# Shaping an antibody against cofilin 2

Cofilin 2 is a small protein that regulates actin filaments. The site addressed here is a helix bearing hydrophobic side chains and lysines, together with nearby loops and strands.

Target sequence: ASGVTVNDEVIKVFNDMKVRKSSTPEEIKKRKKAVLFCLSDDKKQIIVEESKQILVGDIGDTVEDPYTAFVKLLPLNDCRYALYDATYETKESKKEDLVFIFWAPESAPLKSKMIYASSKDAIKKKFTGIKHEWQVNGLDDIKDRSTLGEKLGGNVVVSLEGKPL

Starting antibody Fv: VH: EVQLVESGAEVKKPGSSVKVSCKASGYTFTNYHYHWVRQAPGQGLEWMGGINAGSGSAYYAQKFQGRVTITADESTSTAYMELSSLRSEDTAVYYCARSEHKIPHVFDVWGQGTTVTVSS VL: QSALTQPASVSGSLGQSVTISCTGTSSNIGGGGEVSWYQQHPGKAPNLMIYEEYRAIGVSNRFSGSKSGNTASLTISGLQAEDEADYYCSSEAGEYVVVFGGGTKLTVL

Here is the predicted structure of the unmutated complex.
């Protein structure tokens, strides 16, 4: 193991995003649509990255397209983990699934890529019941939302975040 | 795609020199160091030296000091290794590899290797 | 300056674990020199597997690295046929000096 631990707030954020609760309209606005996680400065923990999130309440206000806004949060020169709560449609229904993303761009420092790669299993074990995992190595891989559609349900997925695939 | 592509196989006579090239693509050449590692048939890996492509500073294993010259050409994104006064024991596969400035001793991308055969 | 000592060969059965040692001196590993591990299949270039305790992108979590005193260790659990290869450790041995171990041939039985 890498010796990097997962901060309890990361686990709390995951559980809050995964578990639907009875909620007031104000509580729904505060739900996370997307959130980033990073290494702490001392490289000993995975932590929630402050100010790197999209809330449900942002959509239709400061955020027009949550997928595009999420992609813009990703740093070009370093790794991150992320959770993205994808809303998608099949011909039969509208669905919502949580996606665990390992962002590892080619221009990230080698040490960073290796620490994140080594810590990935530890964070995944804390994300009990996560169904979708996606490793992404550059903007070209993630800008095309159809790739995520394929991972969510293959050919049966017809839209992601309201945009046809 | 990040890759290092080396020049083709060489057959050389004792006493001559060989110059092997290593062309980088898919990234900024000058942000890295380039190393040469050889492997004689049936033998292990032997580090020969490296170069900081940003500064042009080369450094060498003591065993090869005076016989090897390592250079880098930013305009072609190519590193070179020249080994002089060849002997039969210099027969080996010569690999190039890159490393980042902060951890220059960690070789994350390797070329395919260049076979150099020294025979009469 | 100093060589890193590895066993010439190790073997293990499918599904078992093996550990490959890499012993240096105070001028390299024992002096705090960072250790890397490379895998080499026949006819291929080496591949970076491990830097200290960290795995390279795409390397299975069956591979782990550790270090204590003058000795670094590569442990491979759940052995698979494709793990059969040569394994080399390396260490920094002062500024801009790199040394390799002699290599270990892993046989999967």
């Amino acid at each position: 193991a890498s010796g990097v631990t997962v901060n309890d707030e990361v686990i709390k954020v995951f559980n809050d995003m995964k578990v639907r609760k009875s909620s007031t309209p104000e509580e729904i606005k505060k739900r996370k649509k997307a959130v980033l996680f990073c290494l702490s400065d001392d490289k000993k923990q995975i932590i929630v990255e402050e100010s790197k999130q999209i809330l449900v309440g942002d959509i239709g206000d400061t955020v027009e397209d949550p997928y595009t806004a999420f992609v813009k949060l990703l740093p070009l020169n370093d790794c991150r983990y992320a959770l993205y709560d994808a809303t998608y449609e099949t011909k039969e229904s509208k669905k919502e699934d949580l996606v665990f993303i390992f962002w590892a761009p080619e221009s990230a420092p080698l040490k960073s890529k290796m620490i994140y790669a080594s810590s990935k299993d530890a964070i995944k074990k804390k994300f009990t019941g996560i169904k979708h995992e996606w490793q992404v190595n550059g903007l070209d891989d993630i800008k095309d939302r159809s790739t995520l559609g394929e991972k969510l349900g293959g050919n049966v997925v017809v839209s992601l975040e309201g945009k046809p695939l | 795609e990040v890759q290092l592509v080396e020049s083709g196989a060489e057959v050389k006579k004792p006493g001559s020199s060989v110059k092997v090239s290593c062309k980088a693509s898919g990234y900024t050449f000058t942000n890295y160091h380039y190393h040469w590692v050889r492997q004689a048939p049936g033998q292990g890996l032997e580090w020969m030296g490296g170069i900081n492509a940003g500064s042009g500073s080369a450094y060498y294993a003591q065993k090869f000091q005076g016989r090897v010259t390592i250079t880098a050409d930013e305009s072609t994104s190519t590193a070179y290794m020249e080994l002089s006064s060849l002997r039969s024991e210099d027969t080996a596969v010569y690999y190039c590899a890159r490393s980042e400035h902060k951890i220059p001793h960690v070789f994350d991308v390797w070329g395919q290797g260049t076979t150099v055969t020294v025979s009469s | 300056q100093s060589a890193l000592t590895q066993p010439a060969s190790v073997s293990g059965s499918l599904g078992q674990s093996v550990t490959i040692s890499c012993t240096g001196t105070s001028s390299n590993i024992g002096g705090g020199g960072e250790v890397s591990w490379y895998q080499q299949h026949p006819g291929k270039a080496p591949n970076l597997m491990i830097y200290e305790e960290y795995r390279a992108i795409g390397v299975s979590n069956r591979f782990s690295g550790s270090k204590s005193g003058n000795t670094a260790s590569l442990t491979i659990s759940g052995l698979q046929a494709e793990d059969e290869a040569d394994y080399y450790c390396s260490s920094e041995a002062g500024e801009y000096v790199v040394v390799f171990g002699g290599g270990t041939k892993l046989t999967v039985l």

Numbering is sequential along each chain. Antibody residues carry VH or VL, and those with no chain label belong to the target. Every structure and every gain or loss in binding is a computed prediction, unconfirmed by measurement. Each candidate is built from the best design so far, called the reference, and compared with it.

## CDR-H3 at the start of the helix

Q: VH Glu100 lies against target Pro109 and Leu110 and hydrogen-bonds to the Leu110 backbone. What does VH Glu100Tyr do?

A: The modelled interaction gets much weaker, and the starting design remains the reference. No reliable pose emerges. Exposed backbone NH groups at the start of a helix suit a carboxylate, and a bulky neutral ring is probably a poor substitute.

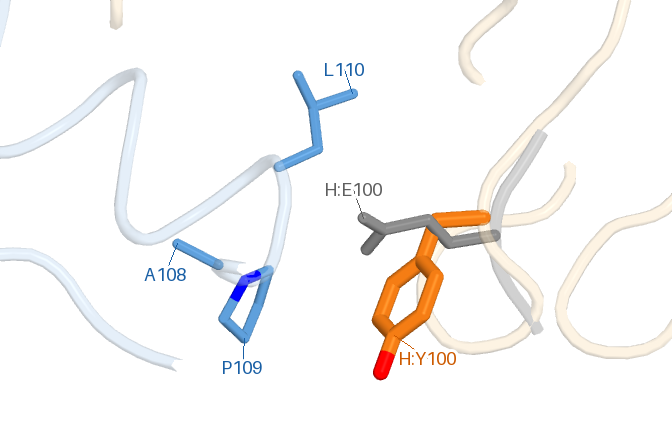
VH Glu100Tyr is overlaid on the reference pose, with the old side chain gray, the new one orange, and target Ala108, Pro109 and Leu110 blue. Each close-up shows one of several predicted models, with close polar atoms joined by dashes; the text goes by what most predictions agree on, which may be fewer bonds.

Q: VH Lys102 has no consistent contact with the target. Does reversing its charge with VH Lys102Glu matter?

A: Yes, the modelled interaction gets stronger, and this candidate becomes the reference. The glutamate only grazes Lys111, so the likely benefit is electrostatic: a negative charge replaces a positive one near a target lysine.

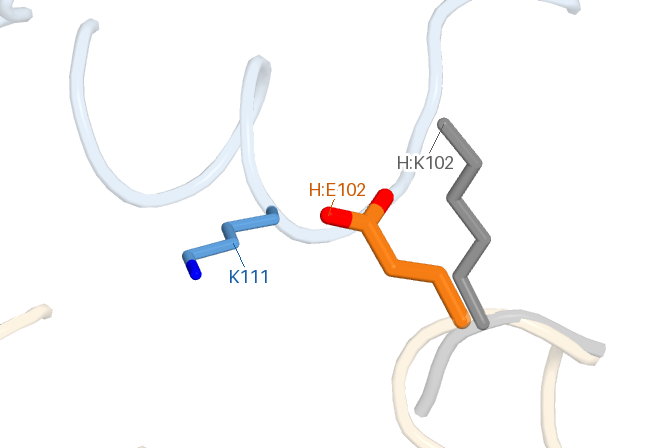
VH Lys102Glu is shown beside target Lys111.

## CDR-L2 and CDR-H3 along the helix face

Q: VH Ile103 touches Leu110, while VL Tyr54 rests on Ser2, Met114, Ile115 and Ser118. What follows from VH Ile103Leu + VL Tyr54Trp?

A: The pair strengthens the modelled interaction, and both edits carry forward. VH Leu103 reaches Lys111 as well as Leu110. VL Trp54 trades Ser2 for Lys111, and VL Glu53 stops packing against Ser2. Fuller coverage of the lysine's hydrocarbon stem may help, but this candidate cannot separate the two edits.

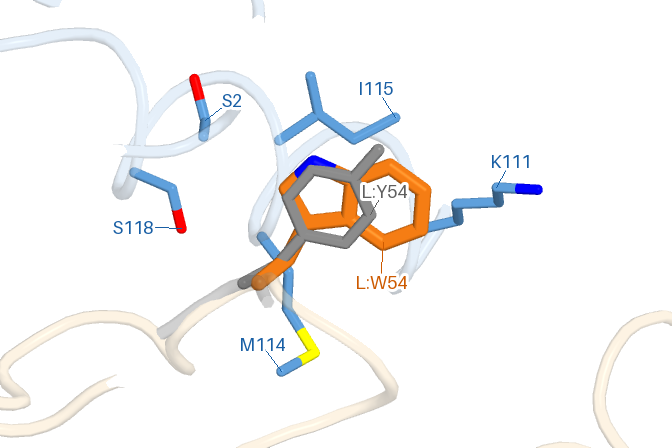
VL Tyr54Trp is shown among target Ser2, Lys111, Met114, Ile115 and Ser118.

Q: VL Trp54 now covers Lys111, Met114, Ile115 and Ser118, and VL Ala56 brushes Met114 and Ala117. How does VL Trp54Gln + VL Ala56Lys fare?

A: Predicted binding is far weaker, so neither edit is kept. The antibody cannot be placed with confidence. Losing the aromatic ring, crowding a charge against a hydrophobic patch, or both could be responsible.

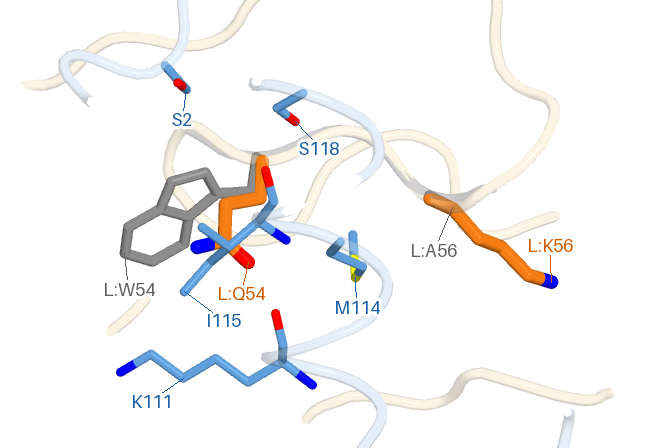
VL Trp54Gln + VL Ala56Lys is overlaid on the reference pose near target Lys111, Met114, Ile115 and Ser118.

Q: VL Ile57 sits against Phe102 and Lys113. What happens with VL Ile57Pro?

A: The modelled interaction weakens sharply, and isoleucine stays. Proline keeps the Lys113 contact but loses Phe102. It probably lacks the reach, and its rigid backbone may also strain the loop.

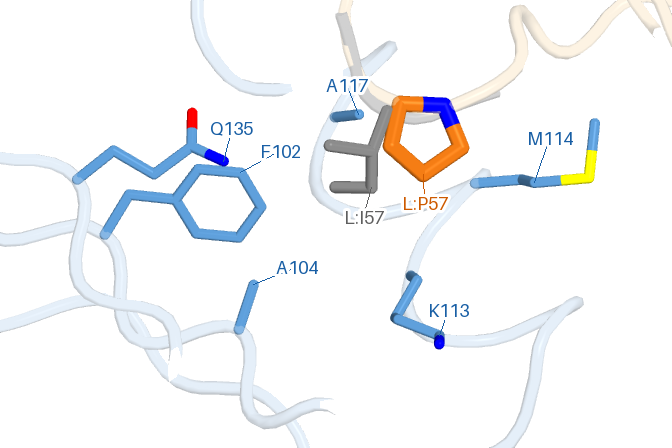
VL Ile57Pro is shown with target Phe102, Lys113 and their neighbours.

## Around Leu110 and Lys113

Q: VH Glu100 still touches Pro109 and Leu110 and bonds to the latter's backbone. What if VH Glu100Asp shortens it by one carbon?

A: A stronger modelled interaction makes this the new reference. Aspartate gives up the packing but retains the hydrogen bond. VH Glu102 now settles against Lys111, while VH Arg98 comes close to the similarly charged Lys113. The shorter acid may seat the loop more snugly, outweighing that repulsion.

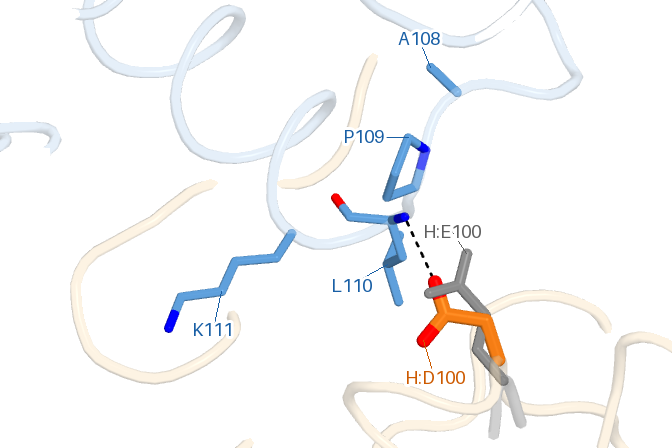
VH Glu100Asp is shown beside target Ala108, Pro109, Leu110 and Lys111.

Q: VH Asp108 lies against hydrophobic Leu110. What comes of VH Asp108Leu?

A: The modelled interaction becomes much weaker, and the edit is dropped. Leucine still touches Leu110, but VL Ile57 loses Phe102 and VH Arg98 parts from Lys113. These shifts suggest that the aspartate helps position the loops.

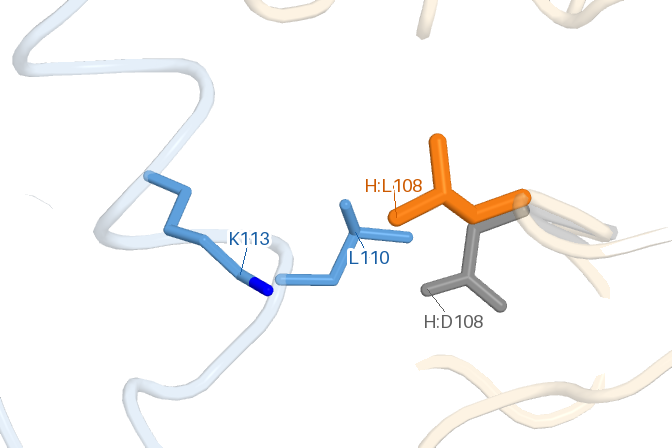
VH Asp108Leu is shown with target Leu110 and Lys113.

Q: VL Ile57 spans Phe102 and Lys113. How does the site respond to the larger VL Ile57Trp?

A: The computed interaction is weaker, so the reference stands. Tryptophan keeps Phe102 and reaches Ala104 and Gln135, but it leaves Lys113, and the salt bridge from VL Arg55 to Asp121 disappears. Its bulk may displace CDR-L2, costing more than the new contacts repay.

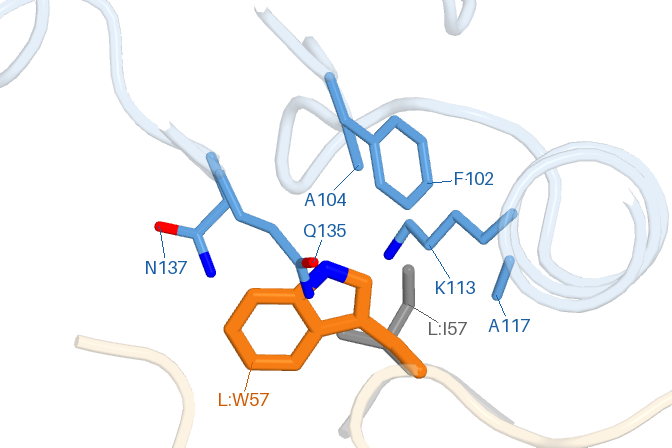
VL Ile57Trp is shown with target Phe102, Ala104, Lys113, Gln135 and their neighbours.

## VL acids at the rim

Q: VL Glu34, in CDR-L1, makes no lasting target contact. What does VL Glu34Asp change?

A: The modelled interaction is essentially unchanged, and the edit is not adopted. Aspartate finds no steady partner either, and conserving the charge probably leaves the target little to sense.

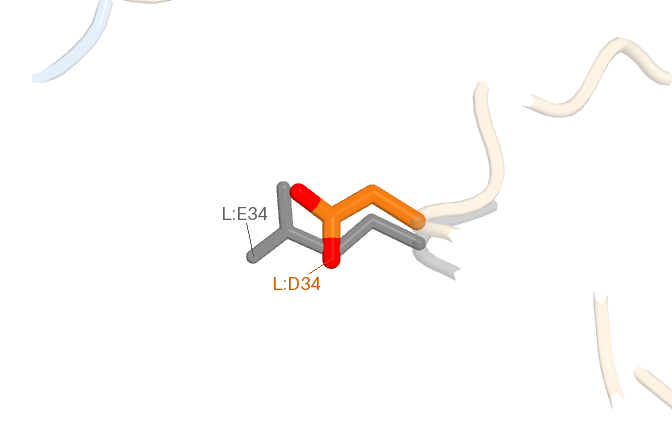
VL Glu34Asp is shown with no target residue near enough to draw.

Q: VL Glu53 only skims Ser2 and Ser118. What is the effect of VL Glu53Thr?

A: Predicted binding weakens greatly, so glutamate remains. There is no dependable pose, and the faint original contacts do not explain the loss. Charge or loop shape may be involved.

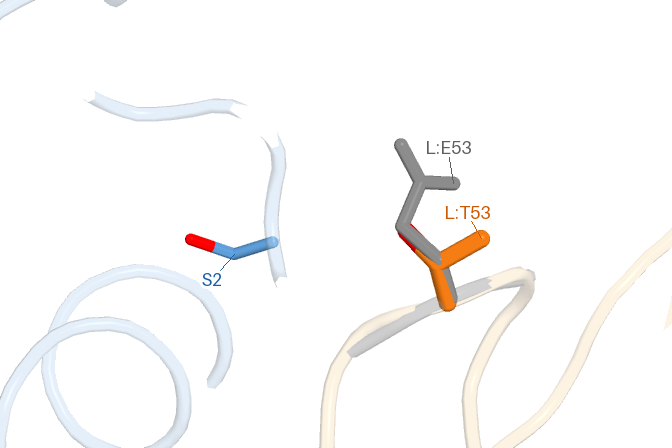
VL Glu53Thr is overlaid on the reference pose near target Ser2.

## CDR-H3 beside Lys111

Q: VH Glu102 rests against Lys111. Where does VH Glu102Val lead?

A: To a far weaker modelled interaction, and the candidate is set aside. Its pose is uncertain. With glutamate favored over both lysine and valine, negative charge seems to be what this position contributes.

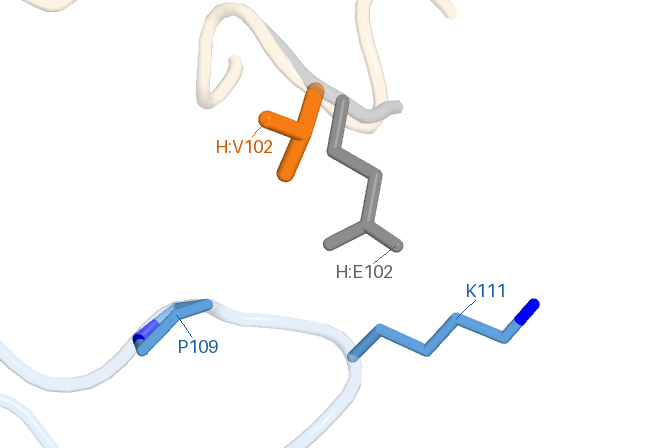
VH Glu102Val is overlaid on the reference pose near target Pro109 and Lys111.

Q: VH Asp100 hydrogen-bonds to the Leu110 backbone. What does VH Asp100Pro bring?

A: The modelled interaction gets weaker, and aspartate is retained. Proline touches Leu110, but its side chain cannot form the bond. VH Glu102 takes that bond over and gives up its packing against Lys111, apparently only a partial compensation.

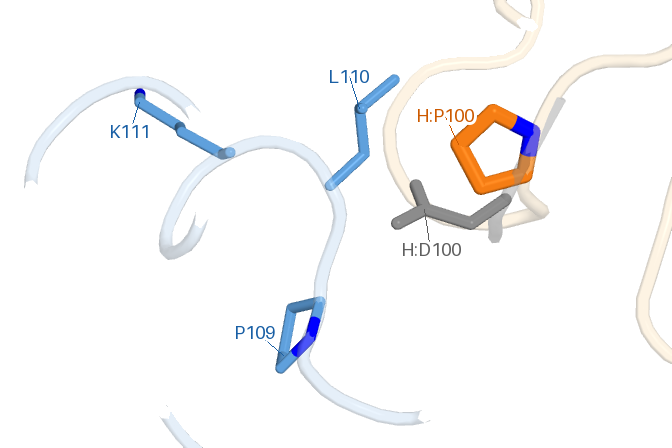
VH Asp100Pro is shown with target Pro109, Leu110 and Lys111.

## The Met114 and Leu110 patches

Q: In the current reference, VL Trp54 contacts Ser2, Met114, Ile115 and Ser118. What happens on reverting it with VL Trp54Tyr?

A: The modelled interaction holds about level, and the reference keeps tryptophan. Tyrosine retains all these contacts except Ser118, so either ring appears adequate. This hints that VH Ile103Leu supplies the earlier paired gain, though the background now differs.

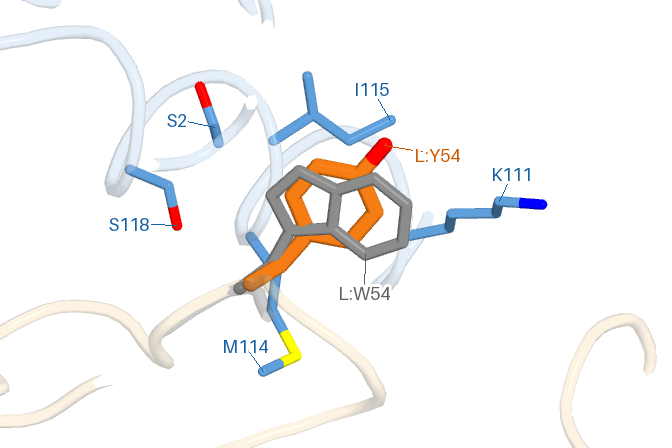
VL Trp54Tyr is shown among target Ser2, Lys111, Met114, Ile115 and Ser118.

Q: With VL Trp54 on that same patch and VL Ile57 on Phe102 and Lys113, how does VL Trp54Tyr + VL Ile57Leu compare?

A: Predicted binding is about the same, and neither edit carries forward. Tyrosine meets all four of tryptophan's partners, while leucine keeps Phe102 and Lys113 and adds Ala104. Both edits conserve side-chain character, which probably explains the tolerance.

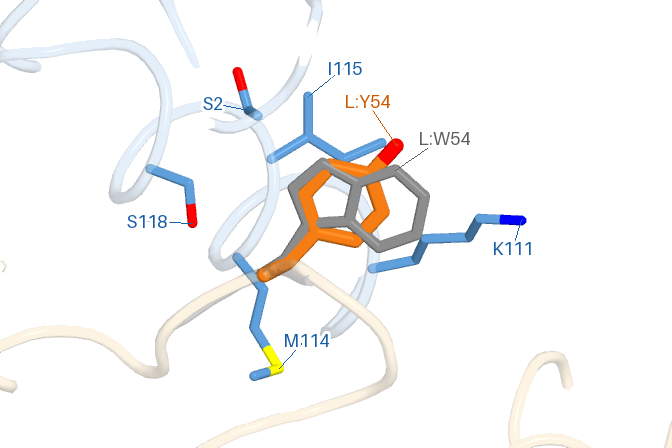
The VL Trp54Tyr edit of this pair is shown with target Ser2, Lys111, Met114, Ile115 and Ser118.

Q: VH Asp100 bonds to the backbone of Leu110, and VH Asp108 leans on the same residue. What results from VH Asp100Val + VH Asp108Trp?

A: The modelled interaction is much weaker, leaving the reference in place. No convincing pose is found. Removing both acids plausibly sacrifices the hydrogen bond and disturbs the loop, though each edit's share is unknown.

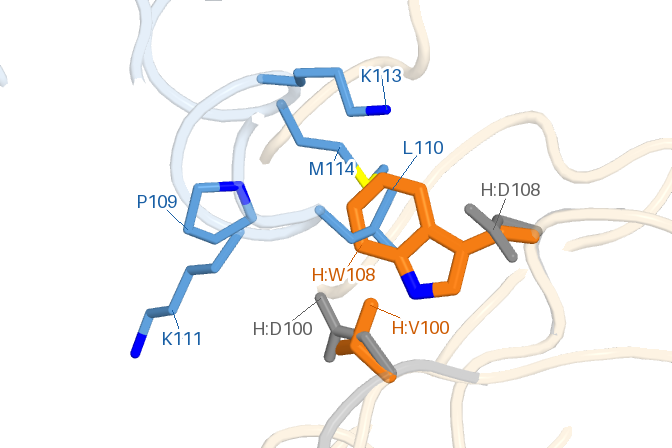
VH Asp100Val + VH Asp108Trp is overlaid on the reference pose near target Pro109, Leu110, Lys111, Lys113 and Met114.

## The whole interface

The best design combines VH Glu100Asp + VH Lys102Glu + VH Ile103Leu + VL Tyr54Trp. Its modelled interaction is far stronger than the starting design's, and its interface is confidently predicted.

Final sequence: VH: EVQLVESGAEVKKPGSSVKVSCKASGYTFTNYHYHWVRQAPGQGLEWMGGINAGSGSAYYAQKFQGRVTITADESTSTAYMELSSLRSEDTAVYYCARSDHELPHVFDVWGQGTTVTVSS VL: QSALTQPASVSGSLGQSVTISCTGTSSNIGGGGEVSWYQQHPGKAPNLMIYEEWRAIGVSNRFSGSKSGNTASLTISGLQAEDEADYYCSSEAGEYVVVFGGGTKLTVL

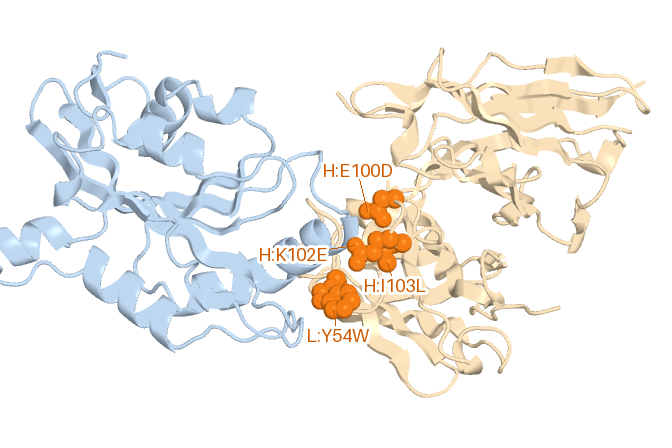
The final complex shows the target in pale blue and the antibody in pale orange, with side chains that differ from the start as orange spheres.

At the start of the helix, the predictions favor an acidic CDR-H3: a short hydrogen-bond acceptor in VH Asp100 for the Leu110 backbone, VH Glu102 beside Lys111, and VH Asp108 left intact. Aliphatic VH Leu103 covers Leu110 and Lys111.

Along the helix, they favor tryptophan or tyrosine at VL 54 over Met114 and Ile115, and isoleucine or leucine at VL 57 between Phe102 and Lys113. VL Leu48 and VL Tyr51 also meet Met114, and VL Arg55 and VL Asn61 hold Asp121, although no candidate varies these four.

The predictions argue against replacing the CDR-H3 acids with hydrophobic residues, placing proline or tryptophan at VL 57, or pairing glutamine at VL 54 with lysine at VL 56. They also favor keeping VL Glu53, however light its contact appears.